User: How can a small helical binder grip a surface where charged side chains, many of them arginines, sit beside tyrosines, leucines and prolines? The target is a PadR N-terminal domain-containing transcription regulator from Amycolatopsis, and the design is a 69-residue minibinder.

Target: MRSTREMHRLTAVFLAGDVEARFRAGDLRSATKVHNRRLYPMLTRLLERGWIVDGCDEPSPDEPSPQPYYVLTDIGRRELNRP

Starting binder: MKKKLSEEEQEEFIERSLKIYKKELGITEEEDIDKYQEALFRHYRKTGKIYILSSDEEFLEFIKNIINQ

A model of the two together, with the target as the first chain:
């Protein structure tokens, strides 16, 4: 990753959330001001490390095709809290 | 075959898809763009397929198919 600052912004958003807090990419982009071009490779990197996982809400009448969400894992929270 | 994309290849993939959304599908709203980007990256993460090498026509058809699922 060439931009450590952008990754720091992204991981800070995950760390500020409660355990099992769910984030959508649009929420992450708004909170970090990181463009999708950078955001999606960073999310893929965190997924590959096992520091986040993705999930999807169940379909409902209001949202028949729900958007995926991301959750910080226990491993990710531990690694990001290293001094 | 299946191949994991480098970060640079993922960036190129994203930029190519944005051109197609805007030019071919007329999609410019941020929320609609996110819907399409999420679908593309879920598919990429699930299948590992390399779409950077596909023709623009094949890429457009792929985008239409995954969005309409």
């Amino acid at each position: 990753m060439r931009s450590t600052r952008e990754m720091h912004r992204l991981t800070a958003v995950f760390l500020a959330g409660d355990v099992e807090a769910r984030f959508r990419a649009g929420d992450l982009r708004s909170a970090t001001k990181v463009h999708n071009r950078r955001l999606y490779p960073m999310l893929t990197r965190l997924l590959e490390r096992g520091w986040i996982v993705d999930g999807c809400d169940e379909p409902s009448p209001d949202e028949p095709s729900p958007q995926p969400y991301y959750v910080l894992t226990d491993i990710g929270r531990r690694e990001l809290n290293r001094p | 075959m299946k191949k994991k994309l480098s970060e640079e290849e993922q960036e190129e993939f994203i930029e190519r898809s944005l051109k197609i959304y805007k030019k071919e599908l007329g999609i410019t709203e941020e929320e609609d763009i996110d819907k399409y980007q999420e679908a593309l990256f879920r598919h990429y993460r699930k299948t590992g397929k390399i779409y950077i090498l596909s023709s623009d026509e094949e890429f457009l058809e792929f985008i239409k198919n995954i969005i309409n699922q």

Expert: It has to match charges while also covering nonpolar surface, and the starting binder approaches mainly with its first two helices. All structures here, and all verdicts on binding, are computed rather than measured.

User: What does R45G do in binder helix 2?

Expert: It is predicted to weaken binding. The binder's Arg45 hydrogen-bonds to target Thr44 and Tyr70 and rests against Leu47. Glycine has no side chain to do this, and the variant has no reliably modelled placement.

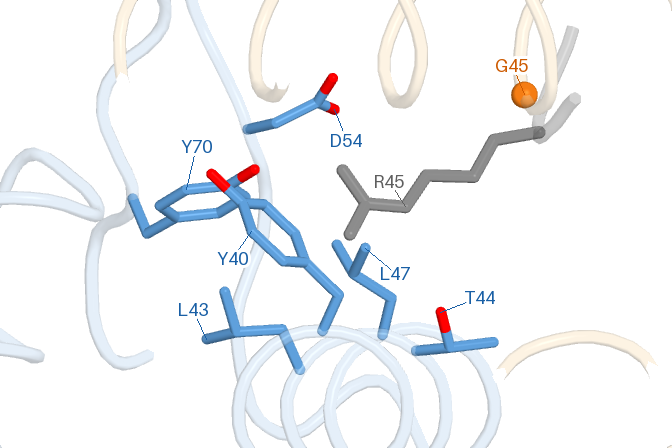
R45G, with the old side chain gray, the new residue orange and target residues blue, including Thr44, Leu47 and Tyr70. Throughout, dashed lines are the polar contacts of just the one model drawn; some don't hold up in repeat predictions, and the text doesn't count them.

User: And R45W?

Expert: This variant scores above the start and becomes the current lead. Tryptophan gives up arginine's hydrogen bonds but lies against target Leu47 and Glu48 and hydrogen-bonds to Asp54. Its broad ring probably covers this partly nonpolar patch better.

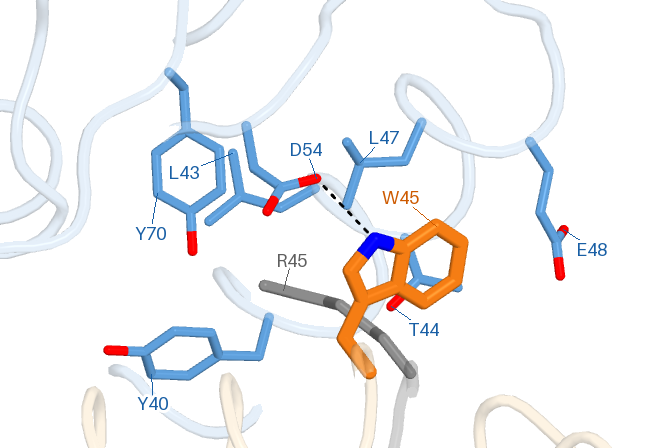
R45W among target residues including Leu47, Glu48 and Asp54.

User: What about Q10R/E30W?

Expert: The pair is predicted to be severely damaging. In the current lead, Gln10 on helix 1 hydrogen-bonds to target Thr44, and Glu30 on helix 2 pairs with target Arg29. The variant cannot be placed with confidence, and neither mutation can be blamed alone.

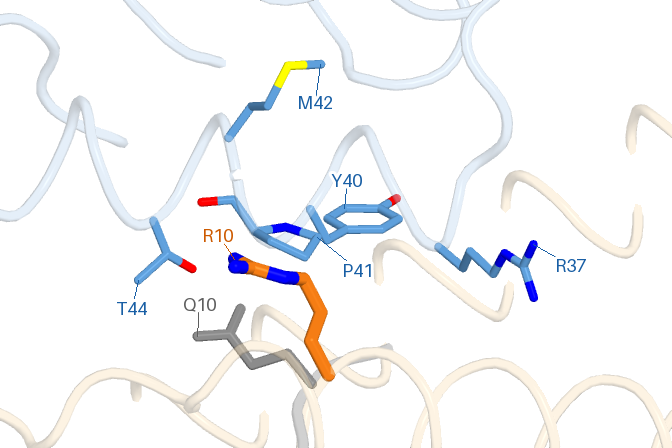
Q10R, overlaid on the earlier design's pose, near target Pro41 and Thr44.

User: How does E15D fare?

Expert: It is predicted to be tolerated, with about the same standing, so the current lead stays. The shorter acid on helix 1 still lies against target Arg37 and keeps their salt bridge.

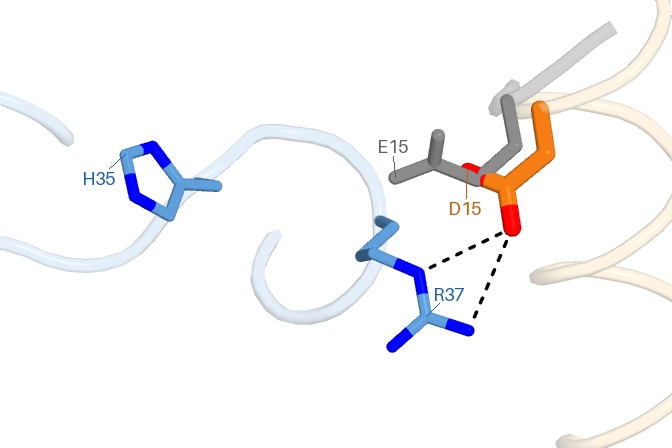
E15D beside target His35 and Arg37.

User: What happens with D34S/W45R?

Expert: It scores far below the current lead. On helix 2, it removes both the tryptophan and Asp34, which pairs with target Arg29 and hydrogen-bonds to target Asn36. No dependable complex emerges. Returning to arginine probably costs something, but serine's share is unknown.

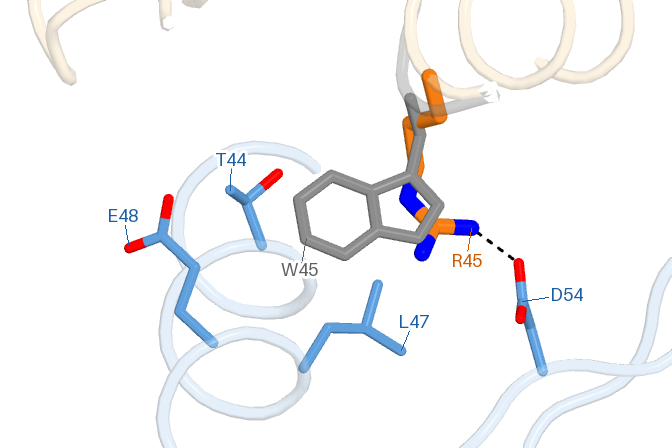
W45R near target Thr44, Leu47, Glu48 and Asp54.

User: And F41L?

Expert: This mutation is predicted to diminish binding. Phe41 on binder helix 2 sits against target Tyr40 and Leu47, whereas with leucine the binding arrangement is uncertain. A shorter, branched side chain may fit that surface poorly.

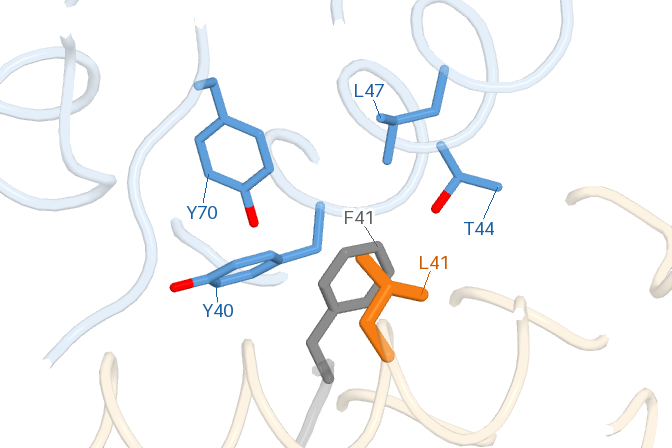
F41L facing target Tyr40, Thr44, Leu47 and Tyr70.

User: What about I14Q/E30Y/D34H/F41Y?

Expert: Together they are predicted to weaken binding greatly. On helix 1, a polar residue replaces Ile14, which touches target Asn36, Arg37 and Tyr40. Helix 2 loses both acids that pair with target Arg29, and its Phe41 gains a hydroxyl. No trustworthy placement results, and these effects cannot be separated.

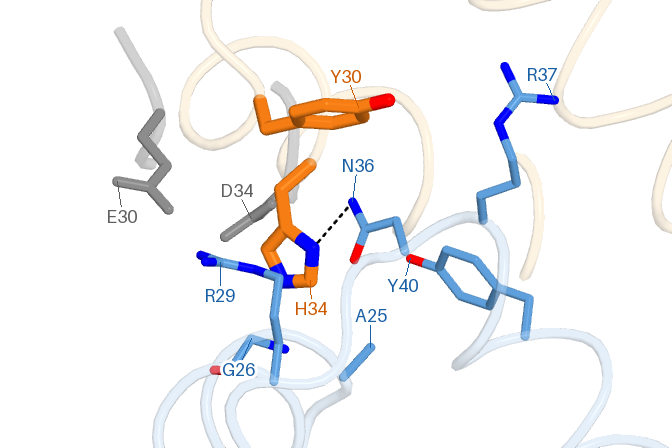
D34H and E30Y near target Arg29, Asn36 and Arg37.

User: How about E15D/D34N?

Expert: This combination is predicted to be advantageous and becomes the current lead. Binder Asp15 keeps the salt bridge to target Arg37. Binder Asn34 gives up the charge pairing with target Arg29 but still touches it and hydrogen-bonds to target Asn36. Since E15D alone changes little, D34N is the likelier contributor, though the contacts do not show why an amide would help.

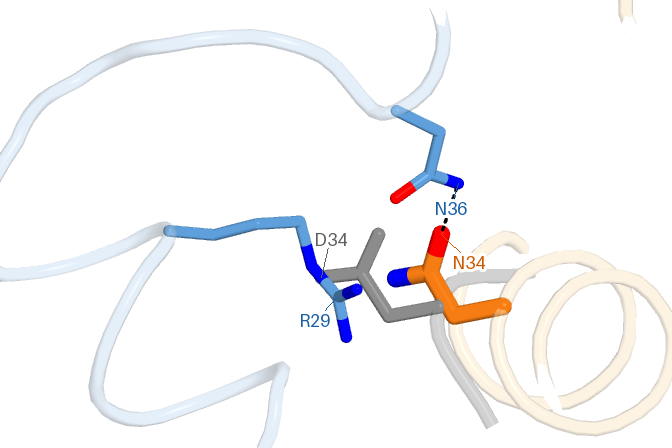
D34N beside target Arg29 and Asn36.

User: What does Q10M do?

Expert: It scores about level with the current lead and is not kept. Methionine stays against target Pro41 and trades the Thr44 hydrogen bond for contact with Tyr40. The binder shifts, and its Glu11 loses salt bridges to target Arg37 and Arg38, so gains and losses may cancel.

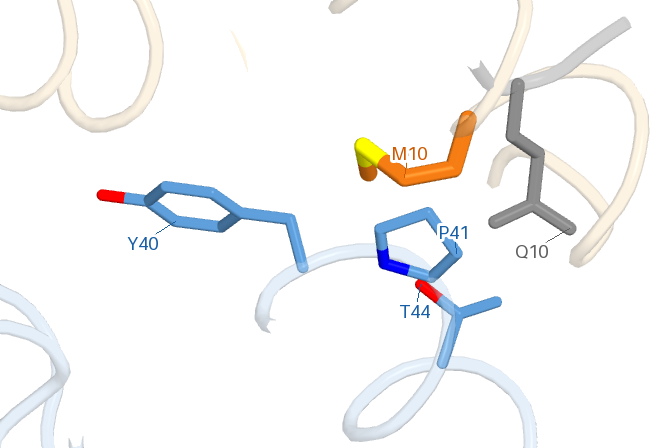
Q10M near target Tyr40, Pro41 and Thr44.

User: And E11D?

Expert: Shortening this acid is predicted to be damaging. Glu11 on binder helix 1 forms salt bridges with target Arg2, Arg37 and Arg38, while aspartate retains only Arg2. Reach seems to matter more here than at position 15.

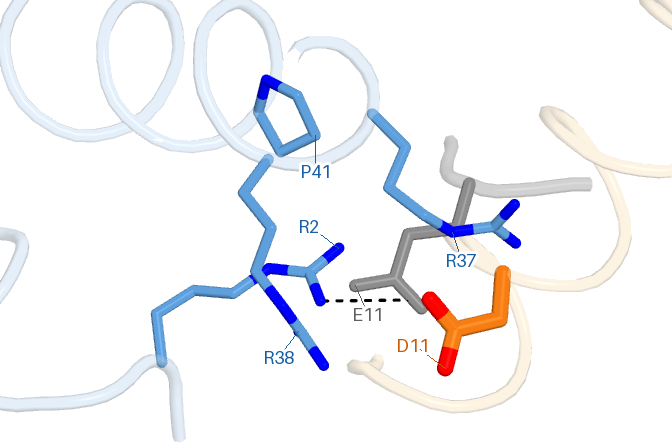
E11D with target Arg2, Arg37, Arg38 and Pro41.

User: What about F41M?

Expert: It is predicted to strengthen binding and is carried forward. Methionine keeps phenylalanine's contact with target Tyr40 but leaves Leu47 and Tyr70. Meanwhile, binder Trp45 lets go of target Glu48 and Asp54 and settles against Tyr40 and Leu43. A flexible, unbranched neighbor may make room for the ring in a way that leucine cannot.

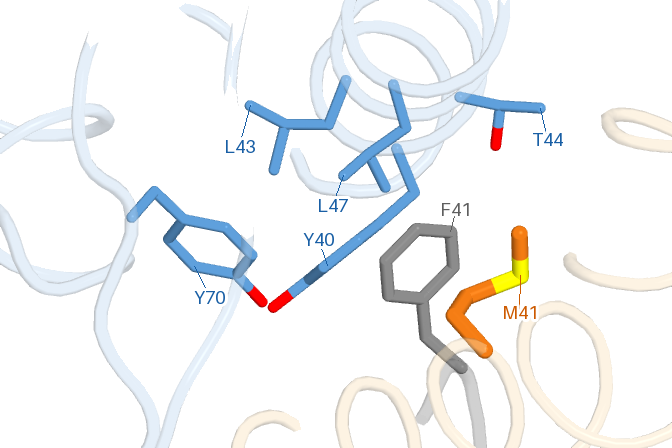
F41M among target residues including Tyr40, Leu43 and Leu47.

User: How does D15Q fare?

Expert: It scores far below the current lead. The salt bridge to target Arg37 disappears, and glutamine finds no lasting contact. Since glutamate is similar in size and works about as well as aspartate, negative charge is probably what counts.

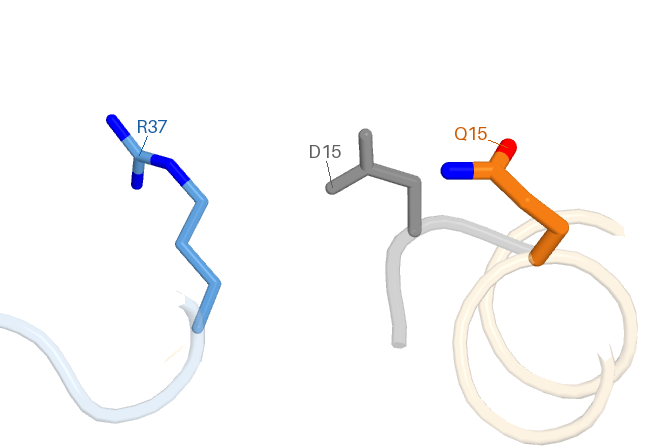
D15Q beside target Arg37.

User: What happens with Q37E/E38Y/W45V?

Expert: These helix 2 mutations are predicted to diminish binding sharply. The binder shifts, and its residue 37 keeps contact with target Tyr40 but loses Asn36. Binder Tyr38 hydrogen-bonds to target Asp54, where glutamate bonds to Tyr70. Of the broad target patch under tryptophan, valine reaches only Leu47. That lost coverage is a plausible cause, but it is not isolated.

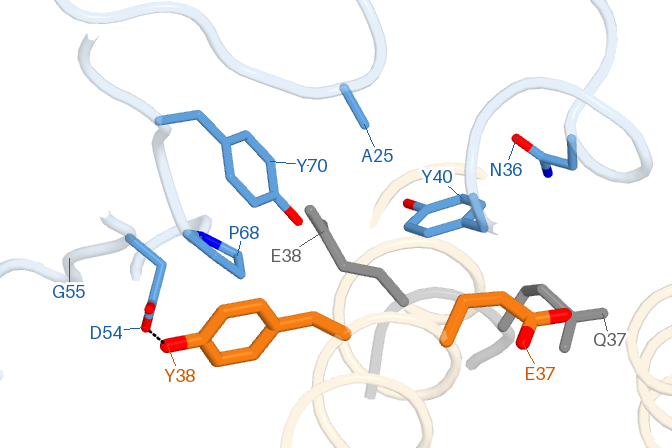
E38Y and Q37E near target Asn36, Tyr40, Asp54 and Tyr70.

User: And K35Y/I50A/L60A?

Expert: The set is predicted to boost binding and becomes the current lead. On helix 2, Tyr35 touches target Ser65, whereas lysine has no consistent partner. Binder positions 50, in a loop, and 60, on helix 3, make no stable target contact before or after. The tyrosine may help, but the gain belongs to the group.

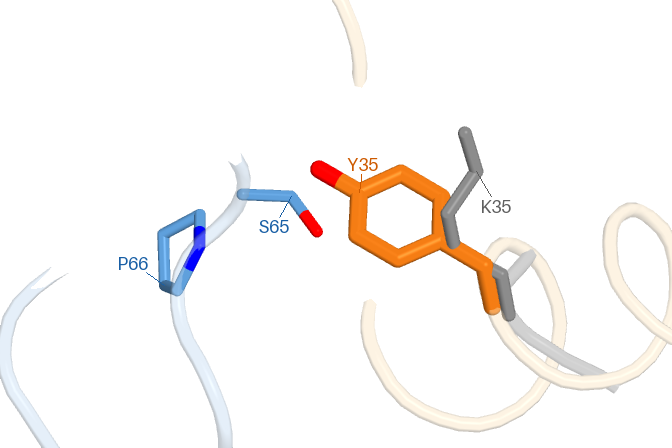
K35Y beside target Ser65 and Pro66.

User: What about Y21M/K49E/Y51A/N65K?

Expert: This variant scores above the current lead and replaces it. These binder positions lie on helix 1 (21), a loop (49 and 51) and helix 3 (65), and none holds onto the target in either form. Elsewhere, binder Tyr35 gains a hydrogen bond to the backbone of target Pro66, and binder Gln37 gains one to target Asn36, while some packing is lost. The effect seems indirect, and its source is unclear.

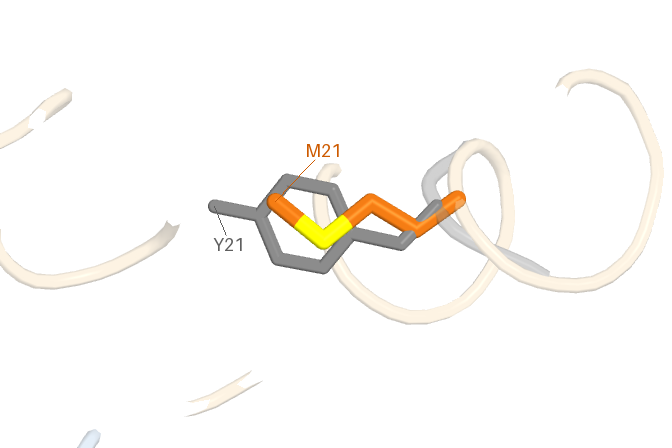
Y21M, with no target residue near enough to be drawn.

User: How does E7S/Q10R/T28S/E38W fare?

Expert: It is predicted to be highly damaging. On helix 1, Ser7 turns a salt bridge with the target's Arg45 into a hydrogen bond. Binder Arg10 loses the bond to target Thr44 and pairs with Glu48, but sits near that same positive Arg45. Binder Trp38 hydrogen-bonds to target Asp54 instead of Tyr70, and binder loop position 28 remains without a regular partner. Charge repulsion may contribute, though Q10R never appears alone.

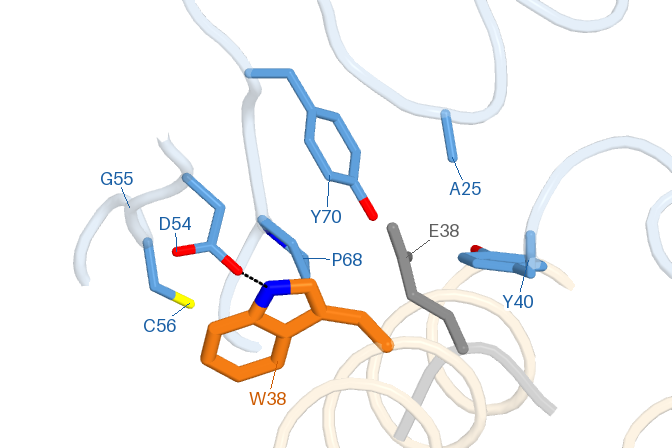
E38W near target Asp54, Cys56, Pro68 and Tyr70.

User: Which design comes out best overall?

Expert: The one carrying E15D/Y21M/D34N/K35Y/F41M/R45W/K49E/I50A/Y51A/L60A/N65K. It scores far above the start, and its interface is predicted with confidence.

Final binder: MKKKLSEEEQEEFIDRSLKIMKKELGITEEEDINYYQEALMRHYWKTGEAAILSSDEEFAEFIKKIINQ

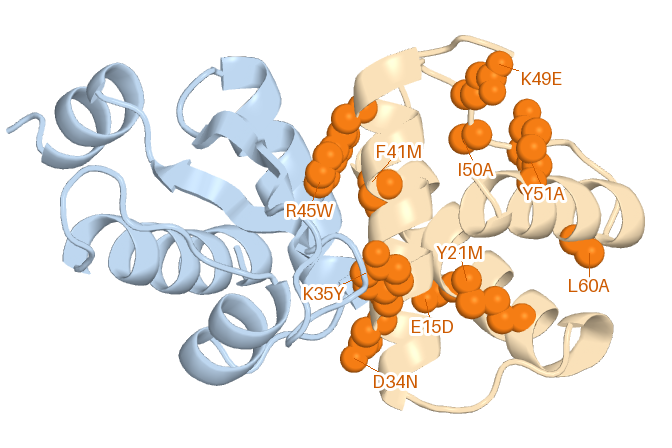
The final complex, with the target pale blue, the binder pale orange and side chains that differ from the start as orange spheres.

User: So what does this target want from a binder?

Expert: On helix 1, the predictions favor acids facing the target's arginines: glutamate at 11, long enough to reach target Arg37 and Arg38, and either acid at 15 for Arg37. Position 10 accepts glutamine or methionine.

On helix 2, they favor tryptophan at 45, spread across target Tyr40, Leu43, Thr44, Leu47 and Tyr70, with a flexible methionine beside it at 41. Around these, the best design has hydrogen bonds from binder Asn34 and Gln37 to target Asn36, from binder Glu38 to target Tyr70, and from binder Tyr35 to the target backbone, although their individual value is less certain.

The predictions argue against a shortened acid at 11, a neutral amide at 15, leucine at 41 and glycine at 45. Arginine at 10 and aromatic residues at 30 or 38 also deserve caution, but that evidence comes only from combined mutations.